User: The target is a GAF domain-containing protein from Microbacteriaceae: MGMTHTIRPSDPRLSRDRVLATDADMHELIELLLERANQRQVWLFVFDDAQRVVGPLMPMDDFPESPDGLVETDDLGLVSVPHVFVDRAGMVCEVLGAASIALVWERRGSEKFTAEDRAWARALAHEATEHGPRLRAQFVLHDTGLRQLTPDDYA

The starting nanobody, numbered sequentially: EVQLLESGGGLVQPGGSLRLSCAASGRPLSRFDFGWFRQAPGKGREFVATIRASGGRTYYGDSVKGRFTISRDNSKNTAYLQMNSLRAEDTAVYYCAAQPGGFFNPEDEETYLYWGQGTQVTVSS

This is the structural model for those sequences.
């Protein structure tokens, strides 16, 4: 996958020093790194206070089809999966000195948002607002590229 | 800050058993998945086993399935790797590692944010 090699040093678009000030900047970098969907997973991108990506690319592939279920945890009790997700994203931010996050929902299929895409994006946006790190953007990585989910898409 | 300290390594004969421990300090283990990785001389680091933060789900590398058992005791802030039916090819430095609990791929070492210094296991006659 794109995160696994030391990126060719000659491509400045992939530099870890690149400031990703806009959604378009994030879109470009993420699409170059991930390209297109090849499985169902979600990527956690974290950014420092200068808006540069920090740490490794962090895929998560062990989550349910629907955000609606509850999960028993030893530390948080019985809570929703999105609640745990946001708690752990905050933990990653603490470890890496990050200020904000973006999420990339990878799944096979077309660029058309599905009900599942919208449900997950809505749930994560809600939980991030309630108790998580600042969520800059969410995207779907599909069979032919990357498309941003905005609040209008999942309202 | 989390620090991980492995113990229990040593020299053992083929067919023998050994139990590794990984003691965590700084934060409660309940928020983390724990994994074990190993590195033999001249080889890359290999996934051995992971246990999830909650629910007790476990994952094993193909080369150790049926012989190794990972477990955890959150009240002691410790994870364990019981290694049975040891073989010469199990000789390696074994590393304990922790990743945020829940959803990360257990075999992807890049998502493990904390690592121990390693403990040597040598299987030799």
């Amino acid at each position: 996958m794109g995160m696994t090699h030391t990126i060719r040093p000659s491509d400045p678009r992939l530099s870890r020093d690149r400031v990703l000030a806009t959604d378009a900047d994030m879109h470009e970098l993420i699409e170059l790194l991930l390209e297109r969907a090849n499985q169902r997973q979600v990527w956690l991108f974290v950014f420092d206070d200068a808006q540069r990506v920090v740490g490794p690319l962090m895929p998560m592939d062990d989550f349910p089809e629907s955000p609606d279920g509850l999960v028993e945890t030893d530390d948080l009790g019985l809570v929703s999966v999105p609640h745990v997700f946001v708690d752990r994203a905050g933990m990653v931010c603490e470890v890496l000195g990050a200020a904000s996050i973006a999420l990339v929902w990878e799944r096979r299929g077309s660029e058309k948002f599905t009900a599942e895409d919208r449900a997950w994006a809505r749930a994560l946006a809600h939980e991030a607002t309630e108790h998580g790190p600042r969520l800059r953007a969410q995207f779907v990585l599909h069979d032919t590229g990357l498309r941003q989910l905005t609040p209008d898409d999942y309202a | 800050e989390v620090q991980l300290l492995e113990s229990g390594g040593g020299l053992v004969q083929p067919g023998g058993s050994l139990r590794l421990s990984c003691a965590a300090s700084g934060r409660p283990l309940s928020r983390f998945d724990f994994g074990w990785f190993r590195q033999a001389p001249g080889k890359g680091r290999e996934f051995v086993a992971t246990i999830r933060a909650s629910g007790g789900r476990t994952y094993y590398g193909d080369s150790v399935k049926g012989r190794f058992t990972i477990s955890r005791d959150n009240s002691k802030n410790t994870a364990y790797l019981q290694m049975n039916s040891l073989r010469a090819e199990d000789t390696a430095v074994y590393y304990c590692a922790a990743q945020p609990g829940g959803f990360f791929n257990p075999e992807d070492e890049e998502t493990y944010l904390y690592w121990g210094q390693g403990t040597q296991v040598t299987v030799s006659s």

Model: All structures and effects here are computed predictions for the binding interface, not measurements.

User: What's the verdict on G101W with F103Y?

Model: Unfavourable, with much weaker predicted binding. In CDR3, G101's backbone hydrogen-bonds to target R88, while F103 nestles among target M60, D62, F63, V81, V84 and F85. W101 loses that bond and presses against target L44, M58, M60 and F85, and Y103 keeps only V84. The bulky tryptophan may displace the neighbouring ring, though neither mutation is tested alone.

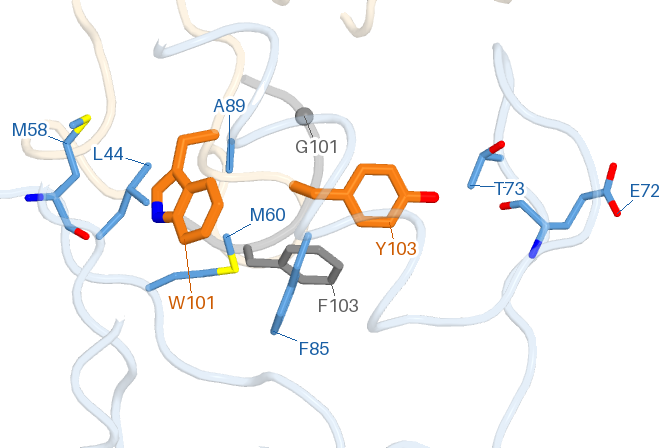
G101W and F103Y near target M58, M60 and F85, with old side chains gray, new ones orange and target residues blue. Dashes in these pictures mark polar contacts in a single prediction; only those that persist from model to model count as bonds in the text.

User: Say what F104Y does to the interaction with the target.

Model: Nothing notable; the predicted interaction holds. This CDR3 ring still lies against target M58 and M60 and adds P59. Nonpolar contacts appear elsewhere, but the binder loses salt bridges to target E94 and D75, so gains and losses may cancel.

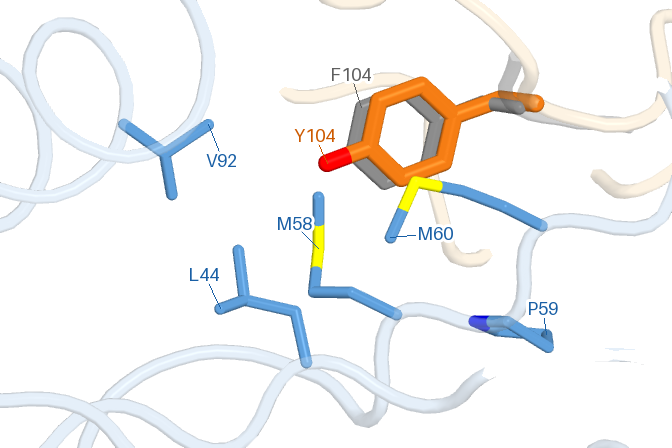
F104Y beside target M58, P59 and M60.

User: Does the S54I variant hold on to the target more tightly?

Model: Seemingly yes, in the prediction. In CDR2, S54 hydrogen-bonds to the backbone of target D74. Isoleucine gives that up to rest against target V71, T73 and V84. Covering this largely nonpolar patch probably outweighs the lost bond. S54I carries forward.

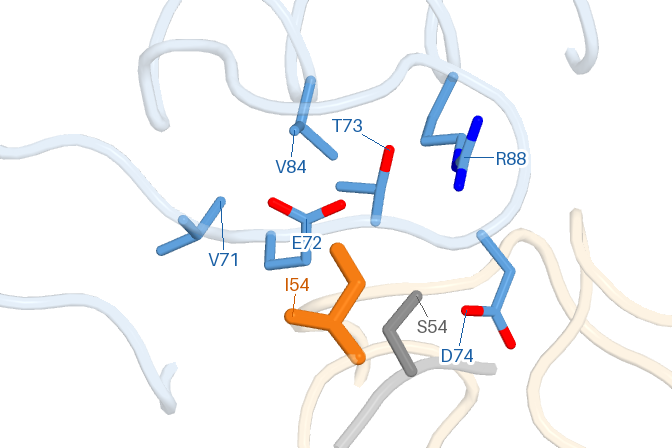
S54I with target V71, T73, D74 and V84.

User: Claim: the variant adding F103Y and E110N is a better binder than the best design so far. Agree or disagree?

Model: Agree, it is predicted to bind better. With G101 intact, Y103 keeps the pocket of target D62, F63, V81, V84 and F85, losing only M60. N110, also in CDR3, touches target P56 as E110 does. Binder R52 gains a salt bridge to target D61, and T111 reaches target P59. Removing a negative charge may suit this acidic target, but neither mutation can take sole credit. Both are kept.

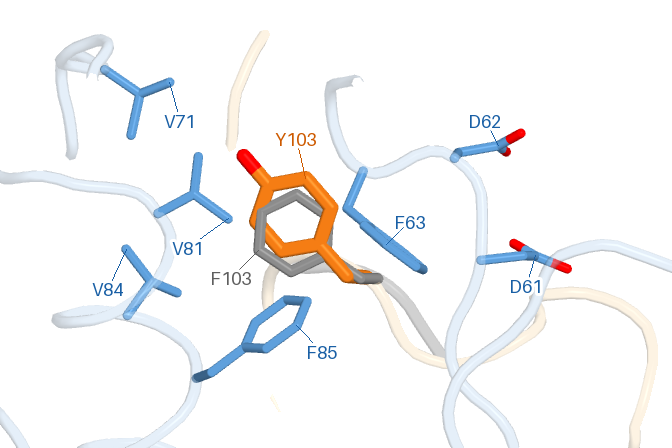
F103Y among target D62, F63, V81, V84 and F85.

User: Briefly: S30I and binding?

Model: No real effect is predicted. In CDR1, S30 only grazes target D74 and D75. Isoleucine makes fuller contact, but charged aspartates probably offer a hydrocarbon side chain little reward. S30 stays.

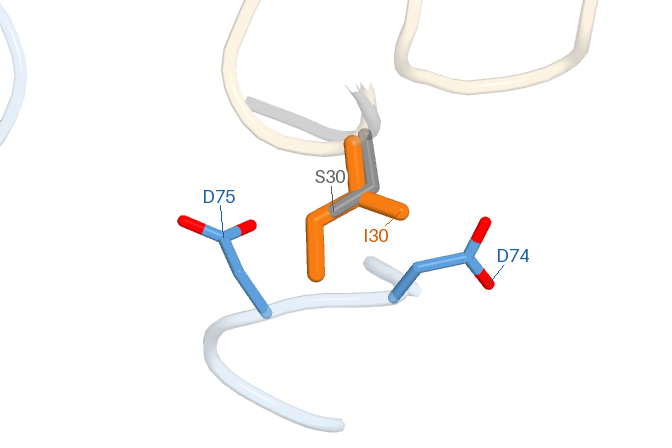
S30I next to target D74 and D75.

User: Does F32Y weaken binding?

Model: No, predicted binding looks unaffected. Either ring at this CDR1 position leans on M91 in the target's helix, and the hydroxyl finds no partner. Binder I54 loses touch with target V71, at no evident cost.

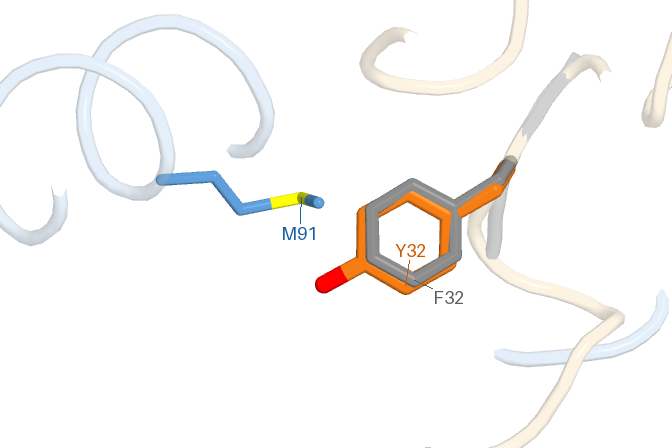
F32Y against target M91.

User: What's the verdict on F32Y together with P28S?

Model: Neutral; computed binding is essentially unchanged. Y32 again preserves the contact with target M91, and CDR1 position 28 has no lasting target contact as proline or serine. A few contacts drop out elsewhere, including binder N105's hydrogen bond to target D61. Neither mutation is kept.

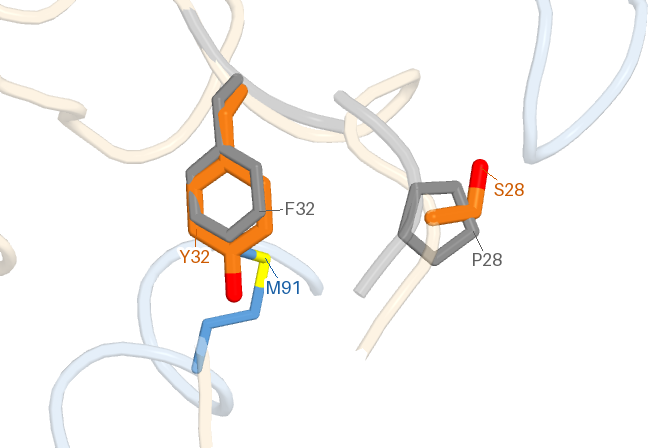
F32Y and P28S, with target M91.

User: Say what P28S, D108N and N110D do to the interaction.

Model: They loosen it greatly in the model. Position 28 remains out of contact, while CDR3 positions 108 and 110 slip from resting on target P59 and P56 to merely brushing them. Binder R52 loses its salt bridges to target D61 and D62. Since the previous variant tolerates P28S, moving the negative charge from 108 to 110 is the likelier cause, perhaps by unsettling the loop.

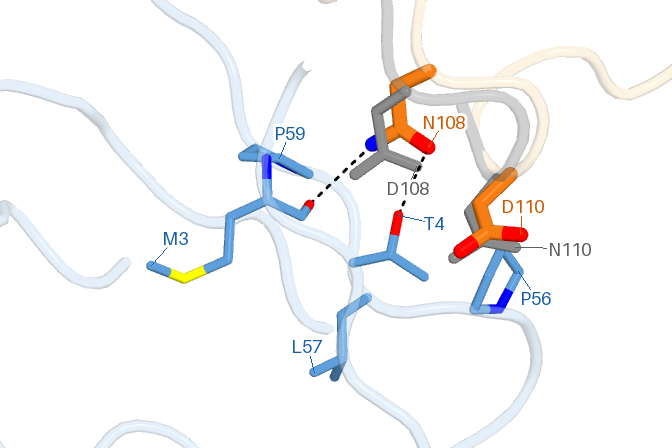
D108N and N110D near target P56, L57 and P59.

User: Does a variant with Y103F, P106T and D108Y hold on more tightly?

Model: Seemingly not; its predicted grip stays similar. F103 makes the same contacts as Y103, suggesting that the ring matters more than the hydroxyl. Y108 still meets target P59, so a charge there seems optional. T106, also in CDR3, loses proline's faint contact with target D61. The best design so far stands.

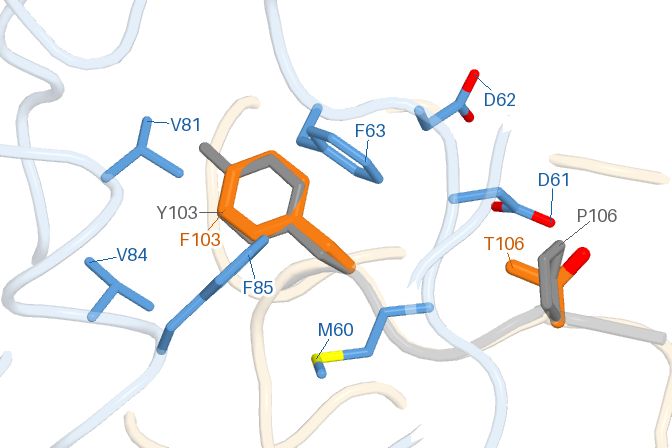
Y103F and P106T, with target D61, F63, V84 and F85.

User: Claim: R52G with G101R beats the best design so far. Agree or disagree?

Model: Disagree; it is predicted to bind far worse. No reliable binding arrangement emerges, so the new contacts are unknown. Glycine cannot form R52's salt bridges from CDR2 to target D61 and D62. Arginine at 101 would add bulk and positive charge where the glycine backbone bonds to target R88. Either could contribute.

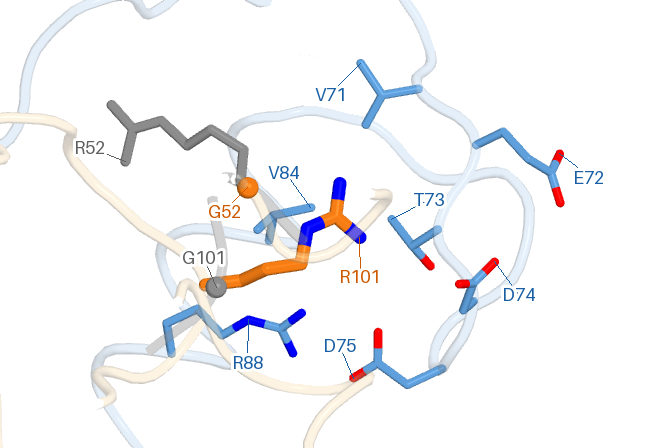
R52G and G101R laid onto the earlier design's pose, with target D74, V84 and R88.

User: Briefly: R52S, N105S and D108E, and binding?

Model: Little predicted effect. S52 gives up the salt bridges to target D61 and D62 and only skims D74. In CDR3, S105 retains asparagine's hydrogen bonds to target P59 and D61 and adds another to the P59 backbone, while E108 stays against P59. Binder S30 and A53 gain contacts with target D74. R52 thus seems replaceable, at least with these possible compensations. Nothing is carried forward.

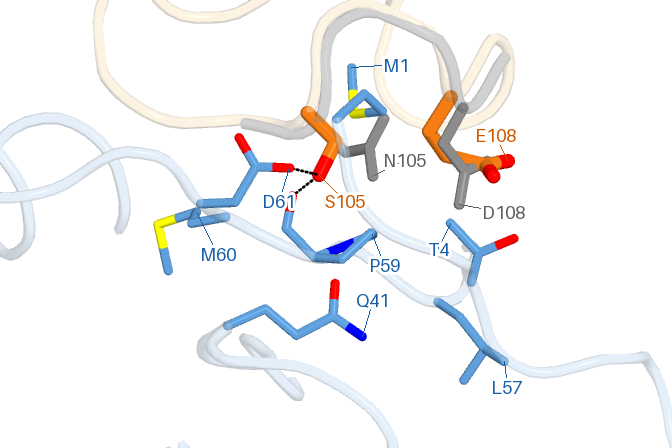
N105S and D108E near target P59, M60 and D61.

User: Do S30G and P100K weaken binding?

Model: Yes, sharply, in the prediction. G30 loses serine's slight contact with target D75. In CDR3, K100 touches target R88 and M91 as proline does, but brings a positive charge close to R88. Binder R27 and R31 lose salt bridges to target E94 and D87. Repulsion and the loss of proline's rigidity are plausible causes, though S30G may contribute.

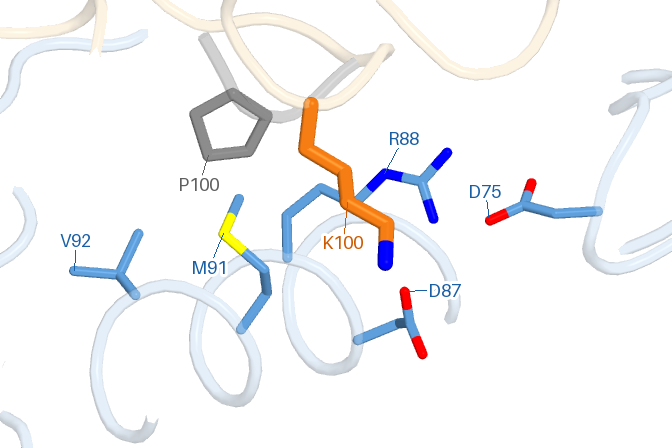
P100K beside target D87, R88 and M91.

User: What's the verdict on Y103D?

Model: Unfavourable, with weaker predicted binding. The backbone hydrogen bond to target D61 survives, but aspartate no longer reaches target V81, V84 or F85, and its charge sits near D62. This lone mutation suggests that the pocket needs a large, mostly nonpolar side chain.

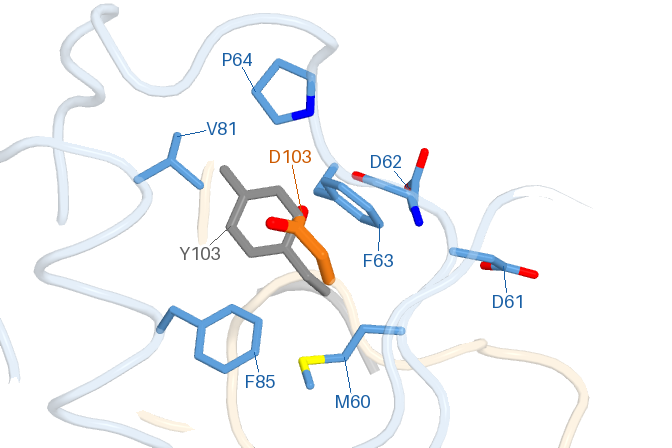
Y103D with target D61, D62, F63, V81 and F85.

User: Say what S30N, F32L and I54Y do to the interaction.

Model: They are predicted to loosen it considerably. N30 settles against target D74, but L32 scarcely reaches M91. Y54 leaves target V71 and V84, lying along T73 and D74 and hydrogen-bonding to D75 and R88. The new polar bonds apparently cannot make up for the lost nonpolar contacts, though the blame cannot be divided.

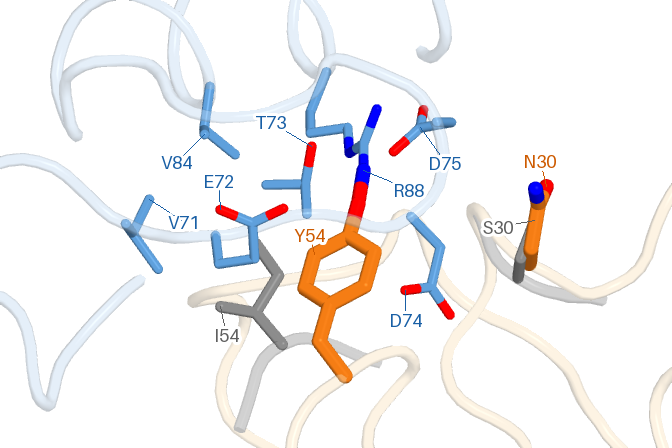
I54Y and S30N near target V71, T73, D74, D75 and R88.

User: Does the variant with F34M, A53S and P106V hold on more tightly?

Model: Seemingly yes, by the prediction, though the contacts don't explain why. CDR1 position 34 makes no stable target contact before or after. S53, in CDR2, gains just a glancing contact with target R88, and V106 loses proline's faint one with D61. A change in loop shape or support is possible. All three are kept.

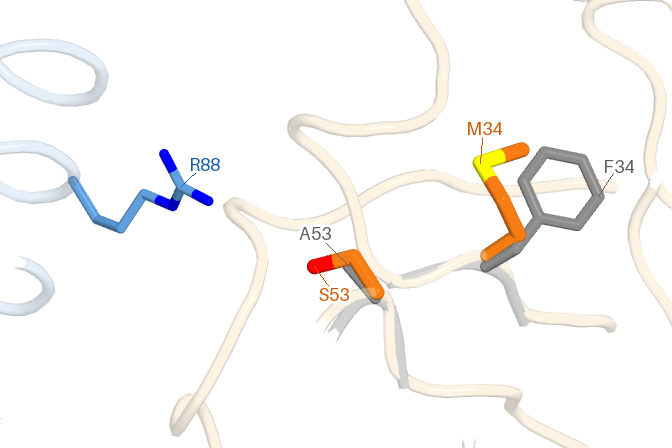
A53S and F34M, with target R88.

User: Claim: P100I, Y103Q and F104Y together improve on the best design so far. Agree or disagree?

Model: Disagree; predicted binding is far worse. I100 keeps target R88 and M91 and adds V92, and Y104 trades target L44 for V92. Q103 keeps its backbone bond to target D61 but loses F63, V81, V84 and F85. F104Y alone is neutral earlier and Y103D is harmful, so the emptied pocket is a likely cause, possibly alongside the loss of P100.

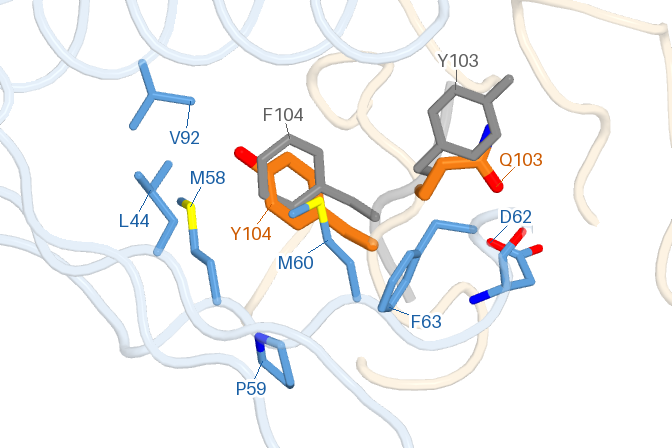
Y103Q and F104Y among target L44, M58, M60, F63 and V92.

User: Which design is best overall, and what does this target want?

Model: The best carries F34M, A53S, S54I, F103Y, P106V and E110N. It is predicted to bind far better than the start, with a confidently modelled interface.

Its sequence: EVQLLESGGGLVQPGGSLRLSCAASGRPLSRFDMGWFRQAPGKGREFVATIRSIGGRTYYGDSVKGRFTISRDNSKNTAYLQMNSLRAEDTAVYYCAAQPGGYFNVEDENTYLYWGQGTQVTVSS

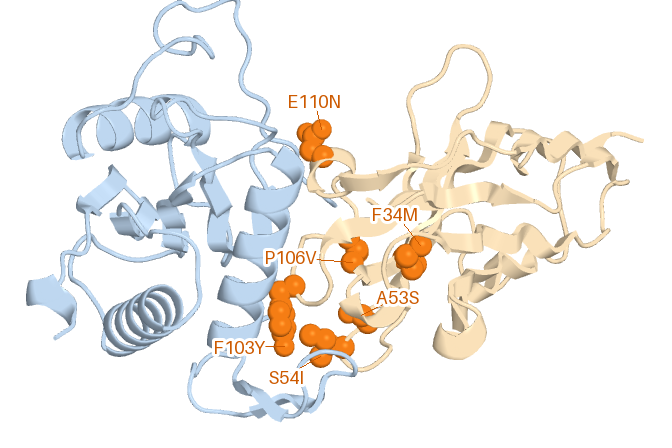
The final complex, with the target pale blue, the binder pale orange and side chains that differ from the start as orange spheres.

The predictions favor nonpolar contact at the core: phenylalanine or tyrosine at binder 103 against target F63, V81, V84 and F85, and isoleucine at 54 against target V71, T73 and V84. Aromatic rings suit binder 104, over target M58 and M60, and 32, on target M91. Binder L113 and Y114, never varied, cover target V95.

Around that core, they favor keeping P100 and G101 beside target R88, a small hydrogen-bonding side chain at 105 for target D61, and neutral asparagine at 110. Binder R27, R31 and R52 pair with the target's acidic residues, though some of those salt bridges can be lost without penalty.

They argue against aspartate at 103. With less certainty, because these mutations come in combinations, they also argue against glutamine at 103, bulk at 101, positive charge at 100 or 101, aspartate at 110, and pairing tyrosine at 54 with leucine at 32.